The binder covers an acidic face of a bacterial DUF3013 family protein: an exposed strand, the loops around it, and a hydrophobic patch where that strand meets a helix. The binder is a nanobody, numbered sequentially along its chain rather than by an antibody scheme.

Target: MKKATMLTYLEEQLEKHLGDYEVGLDWDRKNHTIEVIVRLYAENNEQVAIDDVDGTLSEEEFIEFEDGLLFYNPQKSVVDDEEYLVTIPYEGKKGLRKAVLDGFIHYLKVVLDEGQSDLLDFLSDETAEVFELHWEPADFEAMIKKVAETEKEQWIAYPSY

Starting nanobody: QVQLQESGGGLVQAGGSLRLSCAASGRTRILYIIGWFRQAPGKEREFVTAIGLRDGSTNYADSVKGRFTISRDNAKNTAYLQMNSLKPEDTAVYYCAGSVLYGVYAESRYMYWGQGTQVTVSS

Folding the sequences together gives this model.
Amino acid sequence: MKKATMLTYLEEQLEKHLGDYEVGLDWDRKNHTIEVIVRLYAENNEQVAIDDVDGTLSEEEFIEFEDGLLFYNPQKSVVDDEEYLVTIPYEGKKGLRKAVLDGFIHYLKVVLDEGQSDLLDFLSDETAEVFELHWEPADFEAMIKKVAETEKEQWIAYPSY
Amino acid sequence: QVQLQESGGGLVQAGGSLRLSCAASGRTRILYIIGWFRQAPGKEREFVTAIGLRDGSTNYADSVKGRFTISRDNAKNTAYLQMNSLKPEDTAVYYCAGSVLYGVYAESRYMYWGQGTQVTVSS
């Protein structure tokens, strides 16, 4: 029986539950981090063109946004928290409880669904000043608790170096 | 959030050069386009140039093409605008602007703005 790692488990669950979104993983073995990279796209139905001598420069037909969410080792990783939507510590080789990862996946879907709607609102509303994803720690924690009610306690290990 | 701060403005004679800097701080990871806009007295703010942080692409308004160059030093989270062969019509407040969205150029798509730096070109 193959044992899942945080990397393989996240890869499987992201594809299964967030397959409508472009989501990637980046494992930094030297810094002991796993980054979840999310991308949102929207059609640019009201394209703006900027003319120049060499031709018309127009906005792309699709607008892209990208953000990152980081799993890190508090004992080994160097992390600038400001660079990420959220940073989530794991417990060395032991990794994380499965409920935490499942709560992460399900809450991330909420975040991305809301973010997609917010992106469309930003593009269509001339008074909107800022677009960004929103991560609420209390909502994340609530999702973990909800998932844990129906799961046996289980740990998913950090991948081998 | 992202904060942007311009520097390097001033008074210069026509034909001269200036280099503007735009220092980014905060959540700079999400910033995918840095651009420069300018506003002359009594006129609407207009696009000058932009650089895509992913692909390195640059775009220039016709009025500055060949005279201005945008660049970035990723290690310093700073973008630069080199302005050469300056003309009196280049006189304006120059704003650094940033967007978390890739593929955009319209002013309304930029969500982070510096306070502006004055450039005055005398004849």

Structures and effects on binding are all computed estimates, not measurements. Each mutant carries one swap in the current lead, initially the starting nanobody.

## Y32W

Binder Tyr32, in CDR1, rests on target Glu66 and hydrogen-bonds to its backbone. The mutant is predicted to associate more readily than the start and becomes the current lead. Tryptophan gives up the hydrogen bond but covers both Glu64 and Glu66, so broader packing along the target strand probably matters more.

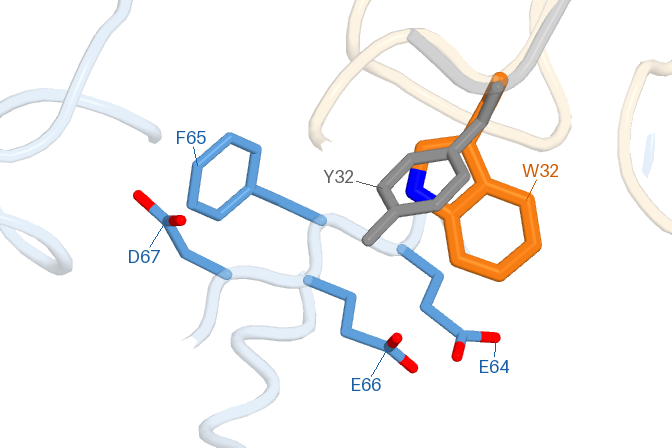
Y32W beside target Glu64 and Glu66, with the old side chain gray, the new one orange and target residues blue. Throughout, dashed lines are the polar contacts of just the one model drawn; the text counts only contacts that most of the models share.

## I30F

Binder Ile30, also in CDR1, lies against target Asp67. With phenylalanine here, binding is expected to decrease, and the swap is dropped. The ring reaches target Glu66, Asp67 and Gly68, but binder Arg27 loses target Glu82 and Tyr84, and binder Arg29 loses its salt bridge to Glu66. The bulk may displace the loop.

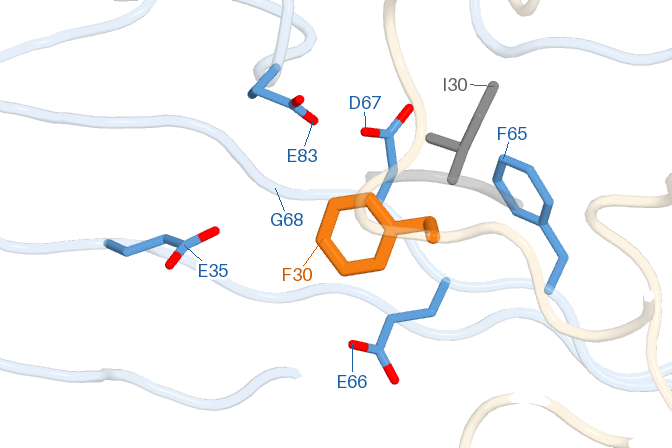
I30F with target Glu66, Asp67 and Gly68.

## Y112H

Binder Tyr112, in CDR3, only grazes target Glu132. The swap does essentially nothing to predicted binding and is not kept. Histidine finds no lasting contact, suggesting a peripheral position.

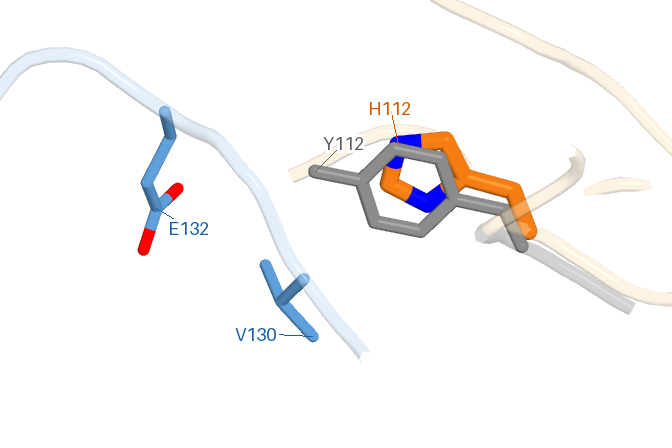
Y112H near target Val130 and Glu132.

## V104T

Binder Val104, in CDR3, sits against target Glu59 and Ile63. Modelled binding after the swap is improved, making this the current lead. Threonine, similar in shape, keeps Ile63 and hydrogen-bonds to Glu59. Its hydroxyl seems suited to this half-polar site.

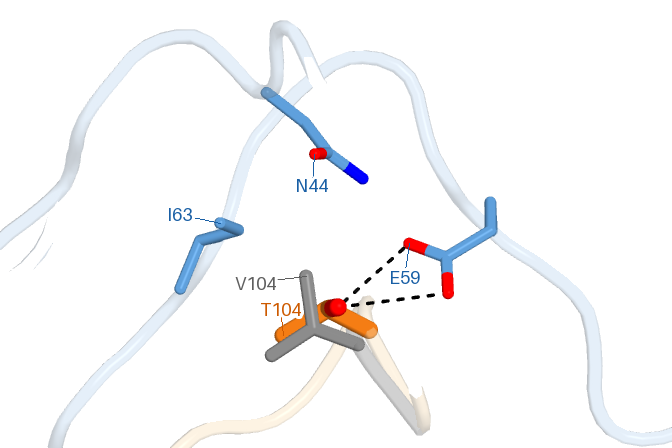
V104T among target Asn44, Glu59 and Ile63.

## L101A

Binder Leu101, in CDR3, nestles among target Ile63, Phe65, Leu119 and Phe122. The mutant is predicted to associate far less readily, so leucine stays. No reliable bound arrangement emerges. Alanine presumably leaves this hydrophobic pocket unfilled, removing an anchor.

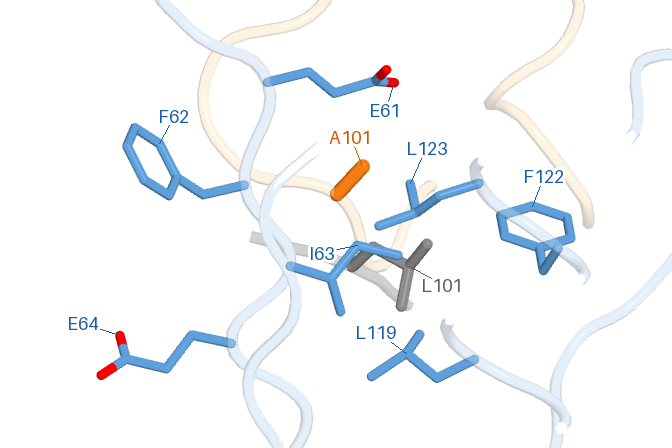
L101A with target Ile63, Leu119 and Phe122.

## V100W

Next door, binder Val100 touches target Phe65. With tryptophan, binding is expected to fall sharply, and the swap is discarded. The nanobody cannot be placed with any certainty, perhaps because the large ring has no room beside the pocket.

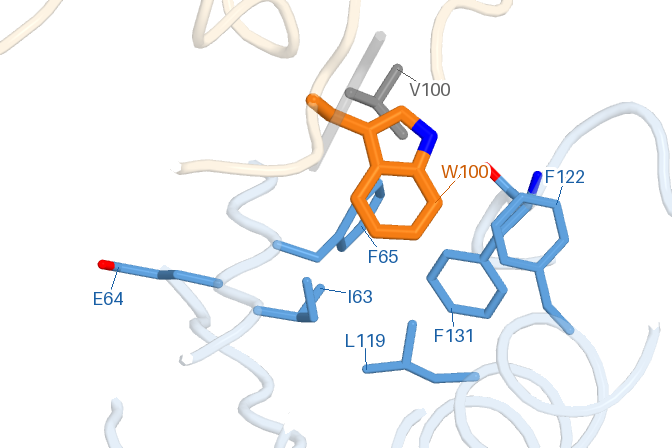
V100W with target Phe65, Phe122 and Phe131.

## Y102S

Binder Tyr102, in CDR3, makes a backbone-to-backbone hydrogen bond with target Glu64. The swap leaves predicted binding about where it was, and the current lead stands. Serine preserves that bond, which suggests the ring is dispensable.

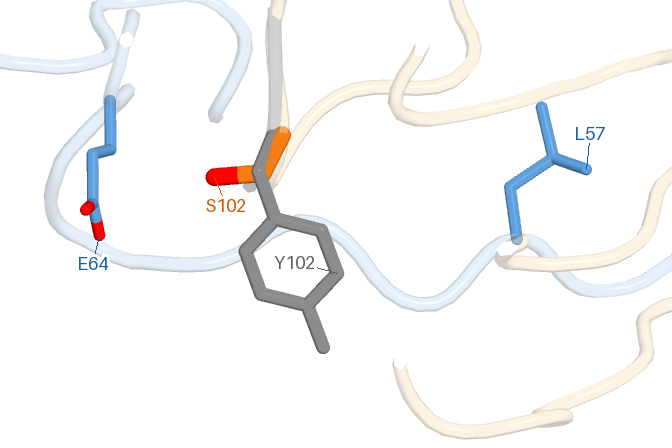
Y102S near target Leu57 and Glu64.

## R29Q

Binder Arg29, in CDR1, forms salt bridges with target Glu35 and Glu66, and meets Glu83 through packing and a backbone hydrogen bond. Computed binding after the swap is greatly reduced, so arginine stays. Glutamine holds no stable contact, the nanobody shifts, and binder Arg27 and Ile30 lose contacts too. Positive charge probably pins CDR1 to this acidic cluster.

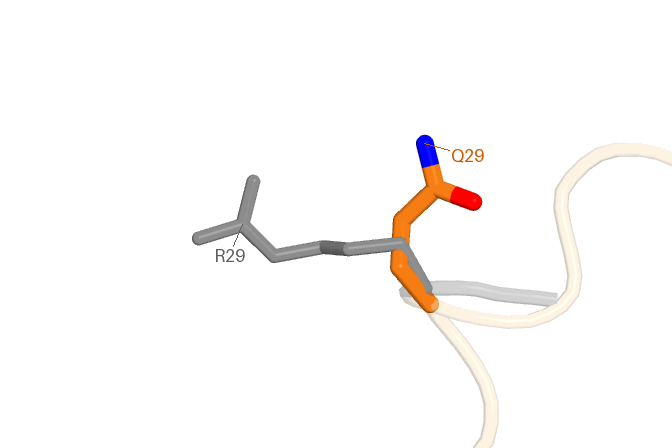
R29Q with the old binder overlaid on the new pose and no target residue near enough to draw.

## Y102M

Binder Tyr102, paired with the backbone of target Glu64, now becomes methionine. This mutant is predicted to associate about as readily as the current lead and is set aside. The backbone bond survives, apparently indifferent to a flexible, nonpolar side chain.

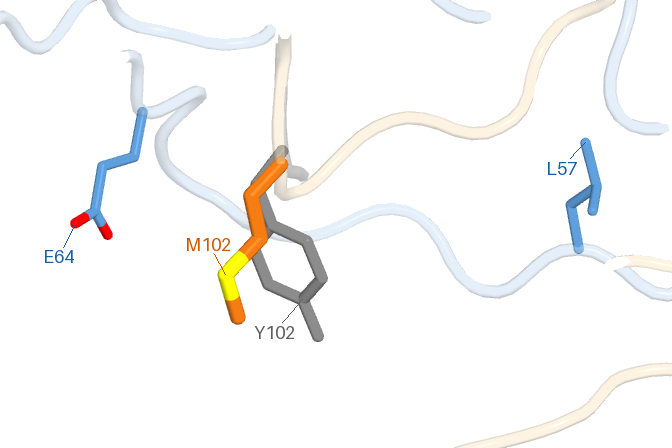
Y102M near target Leu57 and Glu64.

## G103L

Binder Gly103, in CDR3, hydrogen-bonds through its backbone to target Asn44 and to the backbone of Glu60. With leucine, binding is expected to drop steeply, and glycine is retained. Leucine touches Glu60, but both bonds vanish, and binder Thr104 loses target Glu59 and Ile63. The loop likely needs glycine's small size or backbone freedom.

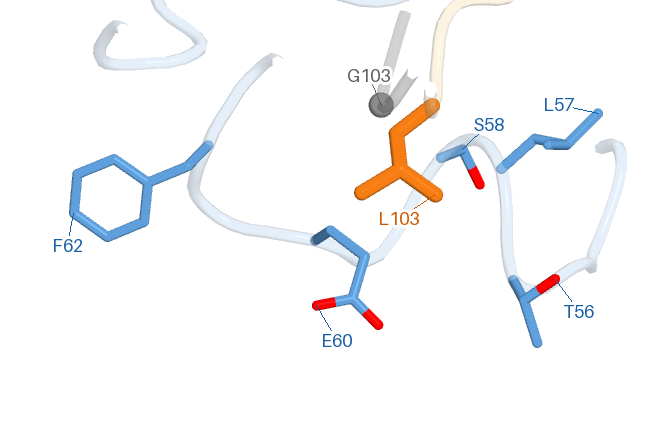
G103L with target Leu57, Glu60 and Phe62.

## Y102H

Histidine is tried in place of binder Tyr102, the backbone partner of target Glu64. The predicted effect on binding is negligible, so tyrosine remains. The same bond persists, as with serine and methionine, pointing to a position that works through its main chain.

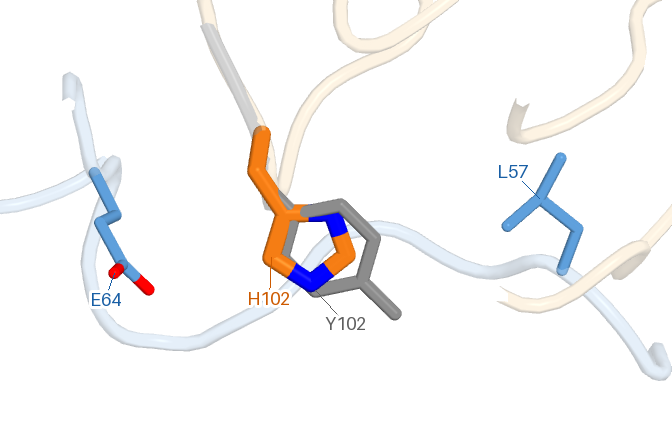
Y102H near target Leu57 and Glu64.

## Y105M

Binder Tyr105, in CDR3, lies along target Leu57, Ser58 and Glu59, and its backbone hydrogen-bonds to Glu59. Modelled binding after the swap is improved, and the mutant becomes the current lead. Methionine keeps all but the packing on Glu59, while binder Thr58 in CDR2 gains hydrogen bonds to target Thr56. A slimmer side chain may let this target loop settle against the nanobody.

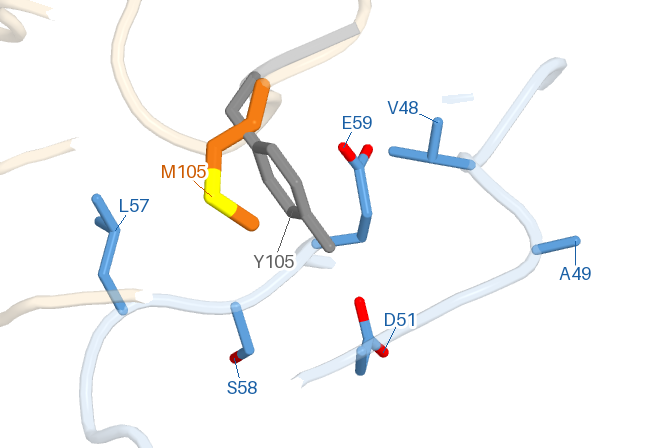
Y105M with target Leu57, Ser58 and Glu59.

## I30L

Binder Ile30, still against target Asp67, becomes leucine. The mutant is predicted to associate as readily as the current lead and is not adopted. Leucine adds target Phe65, and binder Arg29 trades target Glu66 for Tyr84, while binder Thr58 loses target Thr56. Gains and losses may cancel, with leucine fitting more easily than phenylalanine.

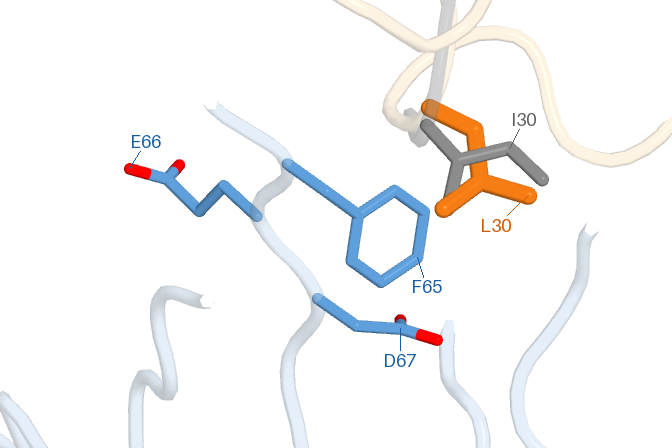
I30L with target Phe65, Glu66 and Asp67.

## T104I

Binder Thr104 hydrogen-bonds to target Glu59 and touches Ile63. With isoleucine, binding is expected to decrease greatly, so threonine stays. Ile63 remains in contact, but the Glu59 bond disappears, as do those between binder Thr58 and target Thr56. Like valine, isoleucine lacks a hydroxyl, and its extra bulk may add to the cost.

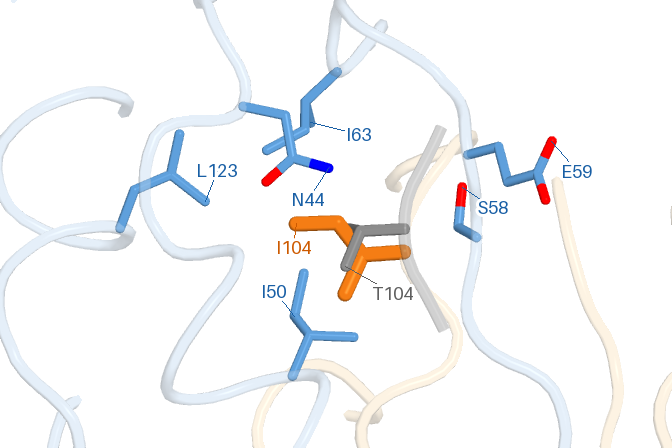
T104I among target Asn44, Glu59 and Ile63.

## S57A

Binder Ser57, in CDR2, rests on target Thr56 and Leu57. The swap makes little difference to predicted binding and is not carried forward. Alanine keeps both contacts and adds target Gly55, to which binder Thr58 moves its backbone bonding from Thr56. The serine hydroxyl appears unnecessary.

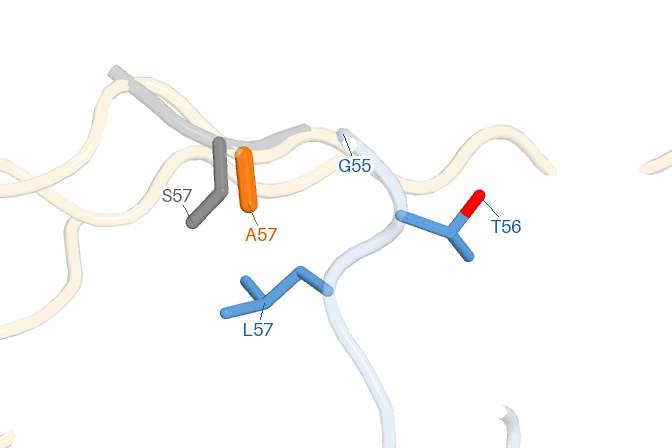
S57A with target Gly55, Thr56 and Leu57.

## What the target wants

The best design carries Y32W, V104T and Y105M. It is predicted to bind far better than the start, with a confidently modelled interface.

Final nanobody: QVQLQESGGGLVQAGGSLRLSCAASGRTRILWIIGWFRQAPGKEREFVTAIGLRDGSTNYADSVKGRFTISRDNAKNTAYLQMNSLKPEDTAVYYCAGSVLYGTMAESRYMYWGQGTQVTVSS

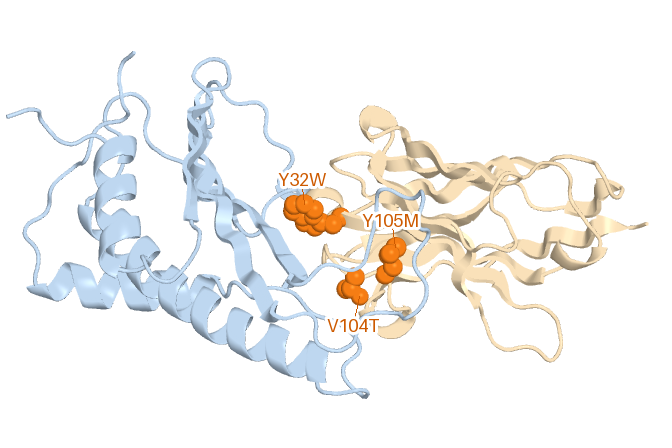
The final complex, with the target pale blue, the binder pale orange and the side chains that differ from the start as orange spheres.

The predictions favor two anchors on the binder: hydrophobic Leu101 in the pocket of target Ile63, Phe65, Leu119 and Phe122, and positively charged Arg29 against target Glu35 and Glu66. Around them, they favor compact valine at binder position 100, glycine at 103, a small hydroxyl-bearing side chain at 104 for target Glu59, flexible methionine at 105 along target Leu57, and a broad ring at 32 over target Glu64 and Glu66.

Binder position 102 contributes mainly backbone and accepts varied side chains, while 57 and 112 each tolerate the swap tried. The predictions argue against shrinking Leu101, neutralizing Arg29, placing an aromatic ring at 30, or adding bulk at 100, 103 or 104.